User: Which surface of the target, a DUF2513 domain-containing protein from Paenibacillus, does this minibinder cover?

Target: MKRDMEVIIETLKFIEENNENNPKLVIKLDNQEFGLVQYNVGLMFEHGLIHATPVKVSGSRVVEYLVKGLTWEGHEFLDSVRNDNVLEKAKSLAKEKGSKLFDLPFEIIKGLAVKAAQSYFLG

Starting binder: MTEEELDEIFFQLKIELKFTFLQGVNPLVNKYGGLSDEEQDRIIIDGFQIIDDTANAMEQKVLKIMRGQ

Predicted starting complex, target first:
């Protein structure tokens, strides 16, 4: 299974929309395979984008996560990429270097998103 | 129907049961704040184990029927 930035962003939006009335969430996305979603939620937890507890249930096919909210970093990243103009600019910056934005290391994705936001709002 | 198709059906059933279970539990957690975060997690994880065990037992009953047992 691979890191999927579309799954990650969709998951961040899902958490933001549902967490107020659902203090414990399992992430299920209608158009995404469940195992792929849980794999990416695990990466988000490890990287500090979300508050979560790993669920270790005997005989389970996949590791699941009880998601409890976005971290500060999770909010900041989501805010950087939710604006279509900022995201389009970040994709353009990656393309200038012959790269697809979402194929880059996450630290570089964050850096380009911040740079794009600064250009859009401050320039 | 193959046994692999049955296994996938019960895998999806377990996911739906856990989602529905959380929808029922979340209002109680919000309303009755006498449990710690850890205690709430334990209840939910134990519930997930019960769901998996129950669905697995149901699947075994269906497998016996399919195998003529």
């Amino acid at each position: 299974m691979k890191r999927d930035m579309e799954v990650i962003i969709e998951t961040l939006k899902f958490i933001e929309e549902n967490n107020e009335n659902n203090p414990k969430l399992v992430i299920k996305l209608d158009n995404q395979e469940f195992g792929l979603v849980q794999y990416n939620v695990g990466l988000m937890f490890e990287h500090g984008l979300i508050h979560a507890t790993p669920v270790k249930v005997s005989g389970s096919r996949v590791v699941e996560y009880l998601v409890k909210g976005l971290t500060w970093e999770g909010h900041e990243f989501l805010d950087s990429v939710r604006n279509d103009n900022v995201l389009e600019k970040a994709k353009s910056l990656a393309k200038e270097k012959g790269s697809k934005l979402f194929d880059l290391p996450f630290e570089i994705i964050k850096g380009l998103a911040v740079k794009a936001a600064q250009s859009y709002f401050l320039g | 129907m193959t046994e692999e198709e049955l296994d996938e059906i019960f895998f999806q059933l377990k996911i739906e049961l856990k989602f529905t279970f959380l929808q029922g539990v979340n209002p109680l957690v919000n309303k009755y704040g006498g449990l710690s975060d850890e205690e709430q997690d334990r209840i939910i994880i134990d519930g997930f184990q019960i769901i998996d065990d129950t669905a697995n037992a149901m699947e075994q009953k269906v497998l016996k029927i399919m195998r003529g047992q």

Expert: Its two helices cover the target's loops around K24 and V57, strand residues T53, L66 and K68, and helix residue F34. Every structure and binding outcome here is computed; none is measured. Each candidate carries binder mutations and is compared with the reference, the best design so far.

User: Does I15T+Q49R leave binding intact?

Expert: No, it is predicted to impair binding. Binder T15 still meets target F34, and binder R49 keeps target V57 but loses glutamine's hydrogen bond to the S58 backbone. Either mutation could be responsible.

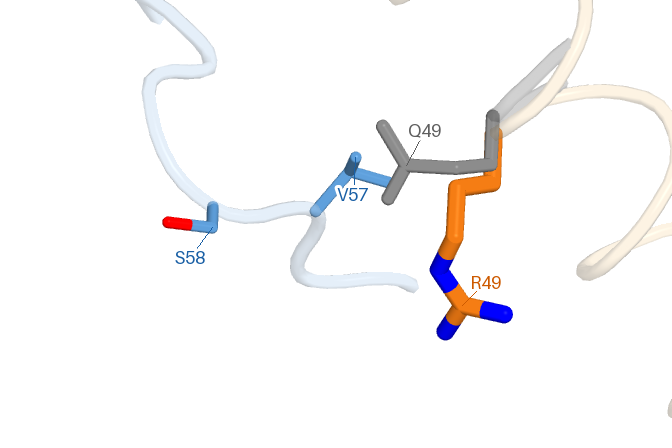
Q49R beside target V57 and S58, with the old side chain gray, the new one orange and target residues blue. Dashes in these pictures mark polar contacts in a single prediction; the discussion ignores those that don't recur across predictions.

User: Would Q23N+D52E damage the interface?

Expert: No, predicted binding benefits, and this becomes the reference. Binder E52 keeps target V57 and adds packing and a hydrogen bond with S60, plausibly through its longer reach. Binder N23 only grazes target N22, though its share isn't isolated.

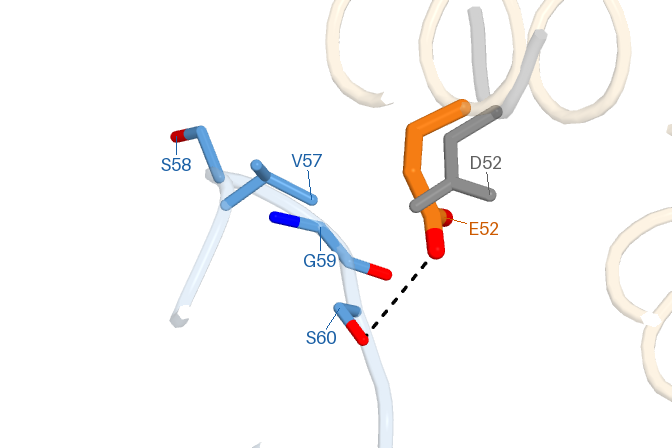
D52E beside target V57 through S60.

User: Does binding get worse or better with E52K?

Expert: Much worse, the prediction says, with no reliable bound arrangement. Lysine cannot accept a hydrogen bond as glutamate can at target S60, and its charge may disagree with a loop that carries R61.

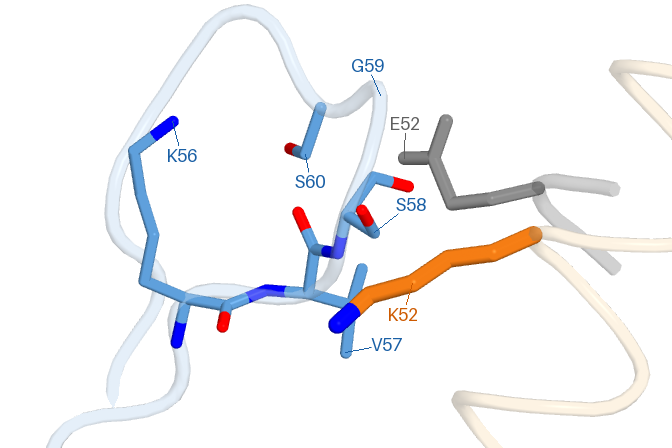
E52K, overlaid on the reference pose, beside target K56 through S60.

User: Does binding survive F11Y+F48W?

Expert: Yes, essentially untouched in the prediction. Binder W48 adds target V55 and E64 to V26 and L66, while binder Y11 keeps target R61 but loses V62. Gains and losses may cancel, and the reference stays.

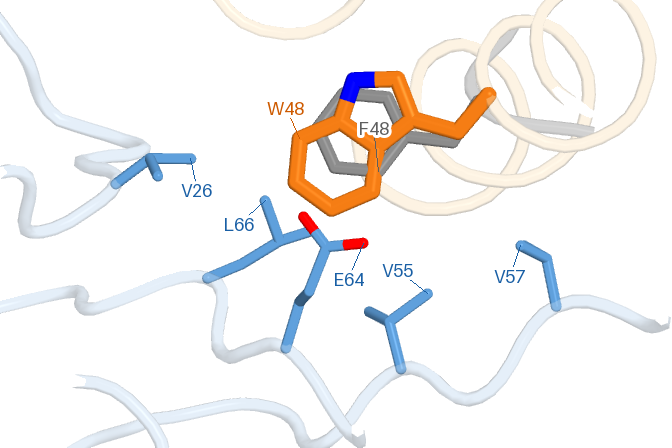
F48W among target V26, V55, E64 and L66.

User: Can you tell me whether F19L harms the interface?

Expert: No harm: binding is expected to improve, so L19 joins the reference. Leucine lies against target V26 and K28 just as phenylalanine does, so the contacts don't explain the gain.

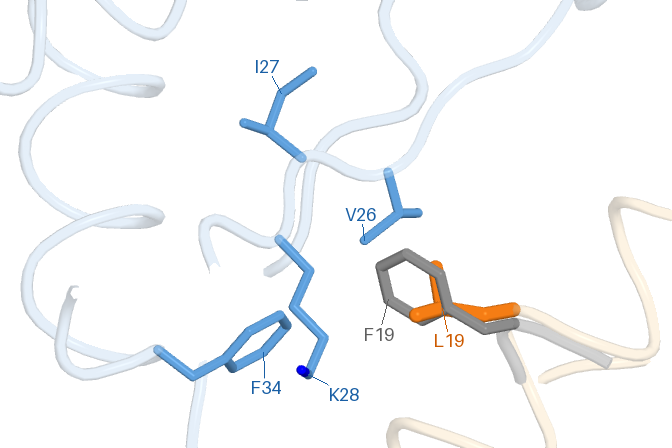
F19L beside target V26 and K28.

User: Is I15V+D37E better or worse?

Expert: Most likely neither, by the prediction, and it isn't kept. Binder V15 preserves the packing on target K28 and F34. Binder E37 gives up its bonds to target K24 but retains the K68 salt bridge, which may suffice.

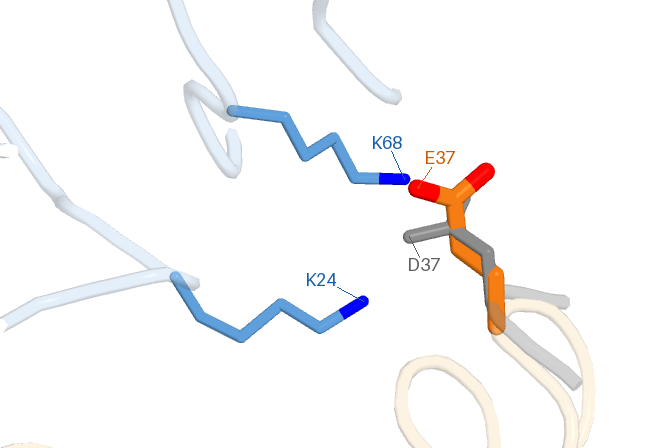
D37E beside target K24 and K68.

User: Does D41E+I44F preserve binding?

Expert: No, modelled binding weakens. Binder E41 keeps target T53 and K68 but loses the K24 salt bridge, while binder F44 touches target K24 and L66 as isoleucine does. Two larger side chains may crowd this patch, since binder D37 also loses contacts.

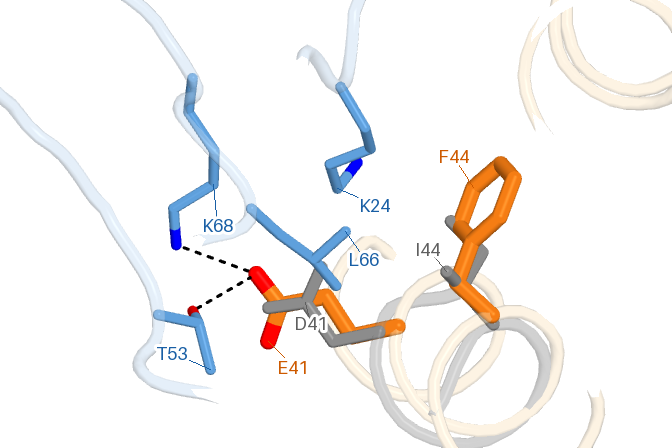
D41E+I44F among target K24, T53, L66 and K68.

User: Would L19D+E52D hurt the interface?

Expert: Yes, predicted binding suffers. Binder D19 leaves target V26 and only brushes K28. Binder D52 seems too short for the target's loop, losing G59 and the hydrogen bond to the S60 backbone.

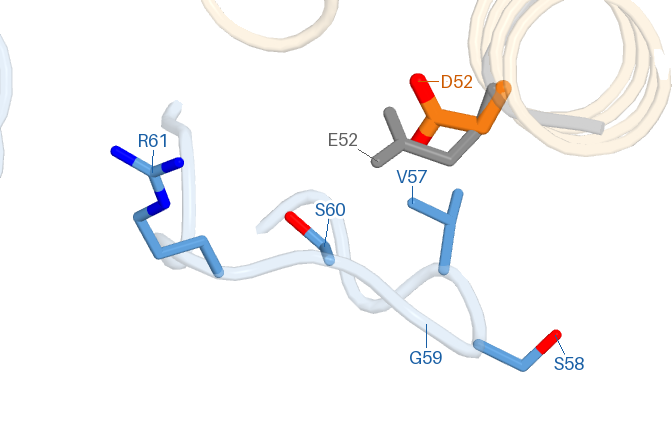
E52D beside target V57 through R61.

User: Which way does binding go with E16R+D41T?

Expert: Sharply down in the prediction, which finds no dependable pose. Both mutations remove acids that pair with target lysines: binder E16 with K28, and binder D41 with K24 and K68. Arginine could also repel K28, but the effects aren't separated.

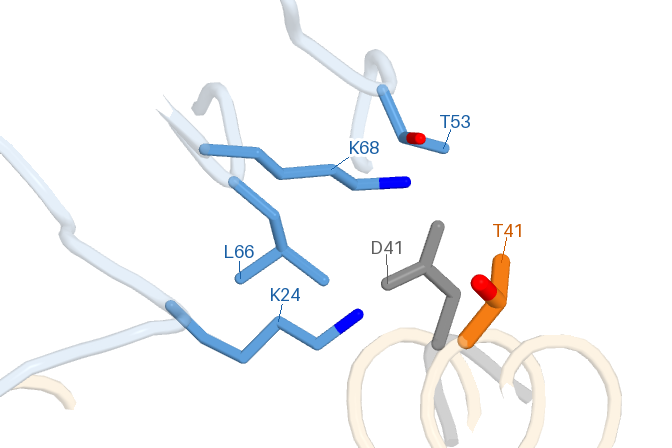
D41T, overlaid on the reference pose, among target K24, T53, L66 and K68.

User: Does D37Q+I45K leave binding intact?

Expert: No, it is predicted to impair binding severely, and no convincing complex forms. Binder Q37 cannot make aspartate's salt bridges with target K24 and K68, and binder K45 puts a charge where isoleucine covers the hydrophobic target V55. Either could be costly.

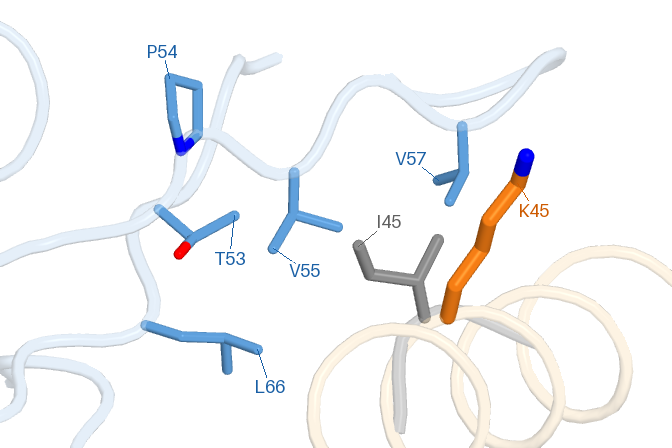
I45K, overlaid on the reference pose, near target T53, V55 and L66.

User: Is L19F+E52D damaging?

Expert: Yes, computed binding declines when these starting residues return. Binder F19 keeps target V26 and K28, while binder D52 again loses its hold on S60. Leucine already outperforms phenylalanine at 19 by itself, so the shorter acid needn't explain the whole loss.

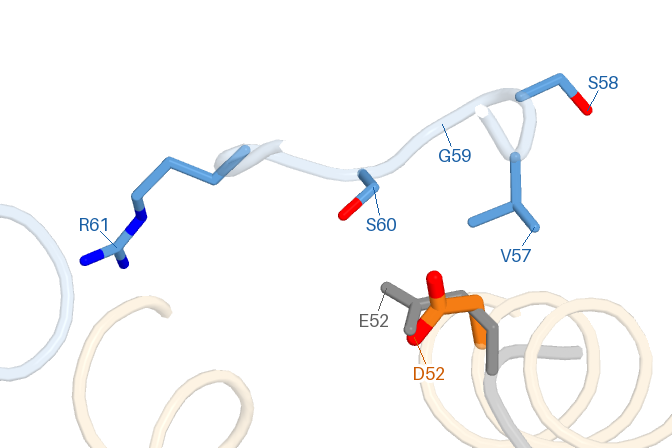
E52D near target V57, G59 and S60.

User: Does binding get worse or better with L19K+N56L?

Expert: Neither, the prediction suggests, so the reference stands. Binder K19 loses leucine's packing on target V26 and K28, and binder L56 drops a faint contact with target G59. Apparently the packing at 19 is dispensable in this combination.

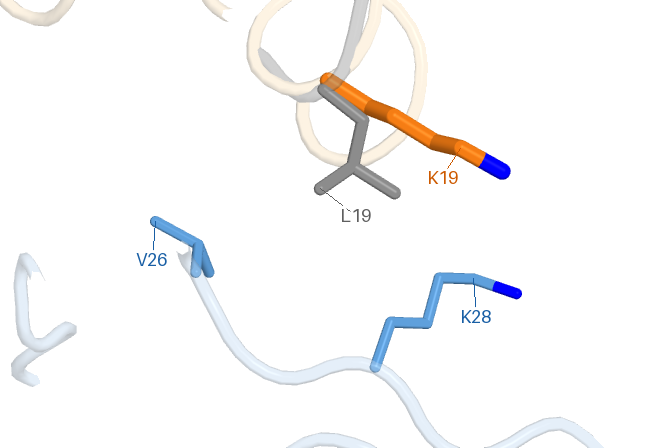
L19K near target V26 and K28.

User: Does binding hold with E16D+P27K?

Expert: Yes, and it is predicted to improve, making this the reference. Binder D16 loses the salt bridge to target K28, and position 27 has no lasting target contact before or after. Removing a proline may regularize the first helix, where binder F11 gains target F34 and binder L22 gains target K24 and L25, but neither mutation is tested alone.

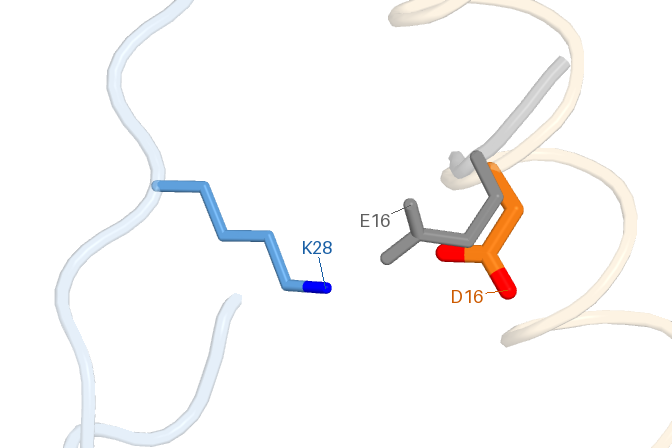
E16D near target K28.

User: Would N30S+I44K damage the interface?

Expert: Yes, binding is expected to suffer. Binder S30 loses asparagine's hydrogen bond to the target's N21 backbone. Binder K44 still lies against target K24 and L66, but positive charge may sit poorly between a lysine and a leucine.

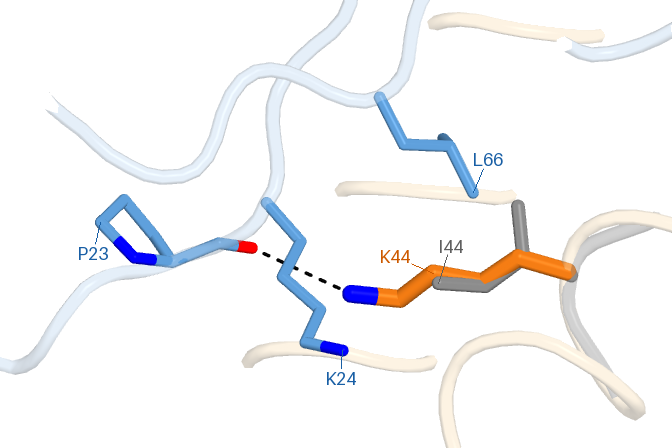
I44K beside target P23, K24 and L66.

User: Better or worse with F48L+Q49Y?

Expert: Far worse, as modelled. Binder L48 keeps only target V55, losing V26 and L66, and binder Y49 keeps target V57 without glutamine's hydrogen bonds to S58. Thinner hydrophobic packing and lost polar bonds may both contribute.

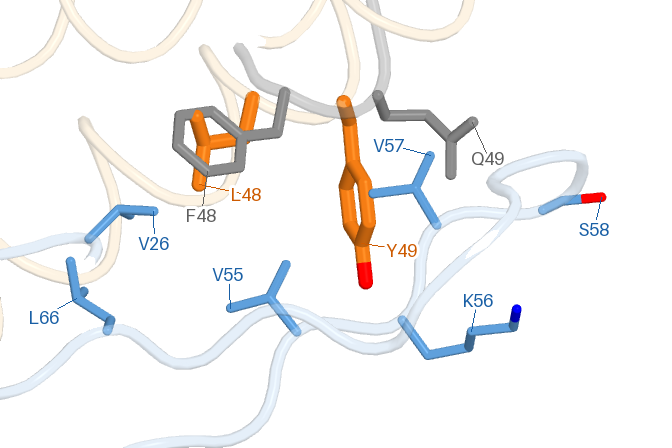
F48L+Q49Y among target V26, V55, V57, S58 and L66.

User: Does V29G+D37V leave binding intact?

Expert: No, predicted binding is impaired. Binder V37 only skims target K24 and K68, without aspartate's salt bridges or backbone hydrogen bond. Binder G29 loses a light touch on target P23 and may loosen its helix.

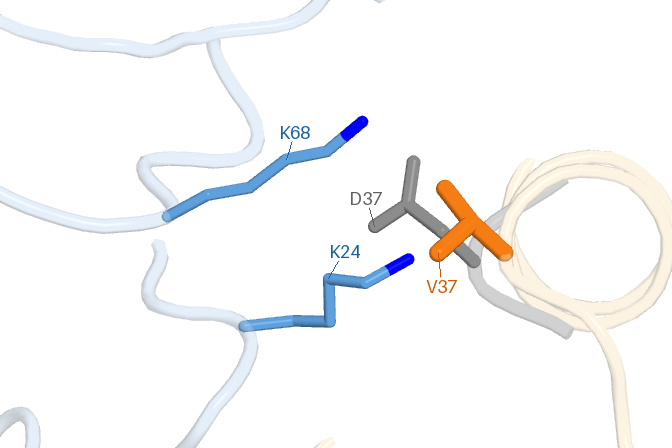
D37V beside target K24 and K68.

User: Can you tell me whether I15F+E52Q harms binding?

Expert: Yes, the prediction has it weakening. Binder F15 adds target V26 to K28 and F34, but binder L19 loses V26, perhaps crowded out. Binder Q52 keeps its loop packing but lacks the charge, and its hydrogen bond moves from the target's S60 backbone to that of G59.

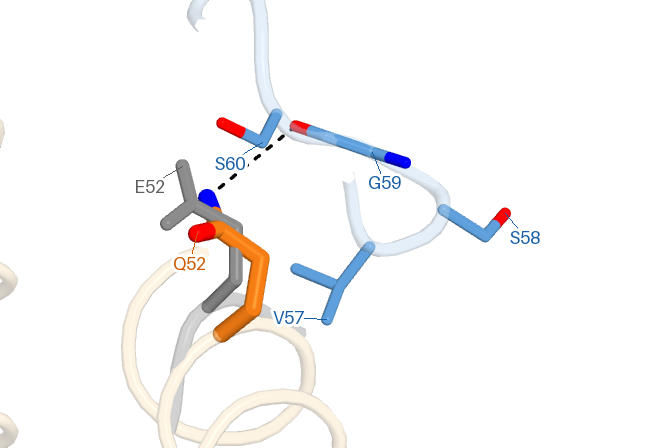
E52Q beside target V57 through S60.

User: Which way does binding go with I15Y?

Expert: Much worse, according to the prediction. Tyrosine meets target K28 and F34 as isoleucine does, and elsewhere binder N56 loses a hydrogen bond to target G59. That hardly explains so large a drop; the bulky ring and hydroxyl may fit poorly.

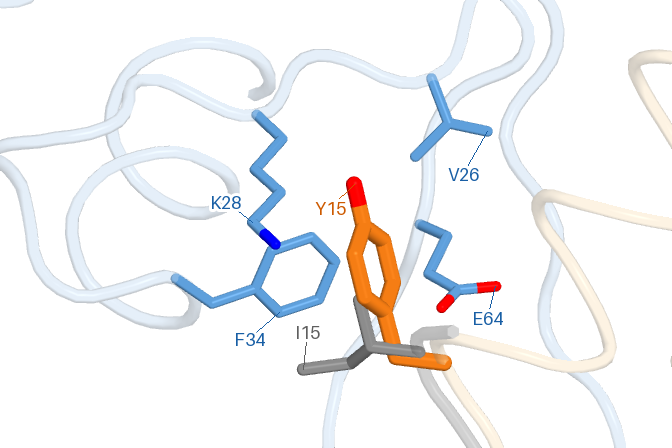
I15Y near target V26, K28, F34 and E64.

User: Does binding survive D41M?

Expert: No, predicted binding falls steeply, leaving no trustworthy pose. Methionine can replace neither aspartate's salt bridges to target K24 and K68 nor its hydrogen bond to T53. As a lone mutation, it suggests this polar network is central.

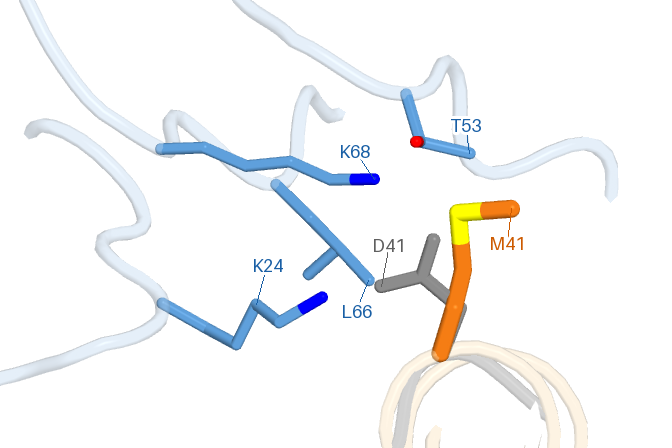
D41M, overlaid on the reference pose, among target K24, T53, L66 and K68.

User: Which design comes out best overall?

Expert: The one carrying E16D+F19L+Q23N+P27K+D52E, predicted to bind far better than the start, with a confidently modelled interface: MTEEELDEIFFQLKIDLKLTFLNGVNKLVNKYGGLSDEEQDRIIIDGFQIIEDTANAMEQKVLKIMRGQ

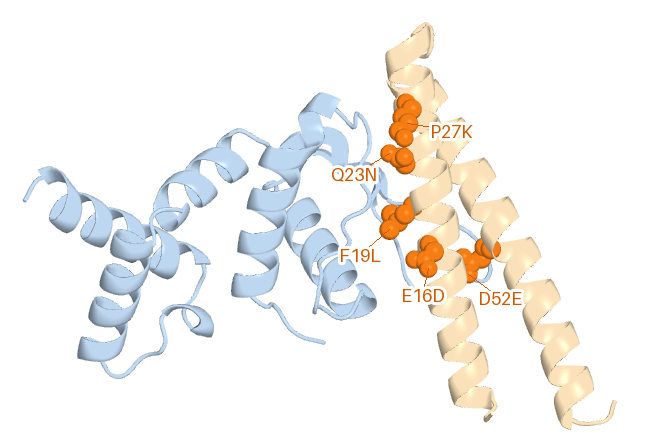
The final complex, with the target pale blue, the binder pale orange and side chains differing from the start as orange spheres.

User: What does this target want from a binder?

Expert: The predictions favor acids facing target K24 and K68: aspartate at binder 41, and aspartate or perhaps glutamate at 37. Beside them, they favor hydrophobic binder residues over target V26, V55 and L66, with isoleucines at 44 and 45 and a large aromatic at 48. The target's V57 to S60 loop suits hydrogen bonding from binder Q49 and E52. On the first helix, they favor a modest aliphatic residue at 15 against target F34, and leucine over phenylalanine at 19.

The clearest things to avoid are methionine at binder 41, lysine at 52 and tyrosine at 15. On the less certain evidence of paired mutations, the predictions also disfavor a neutral residue at 37, lysine at 44 or 45, a smaller side chain at 48 or 52, and losing the glutamine at 49.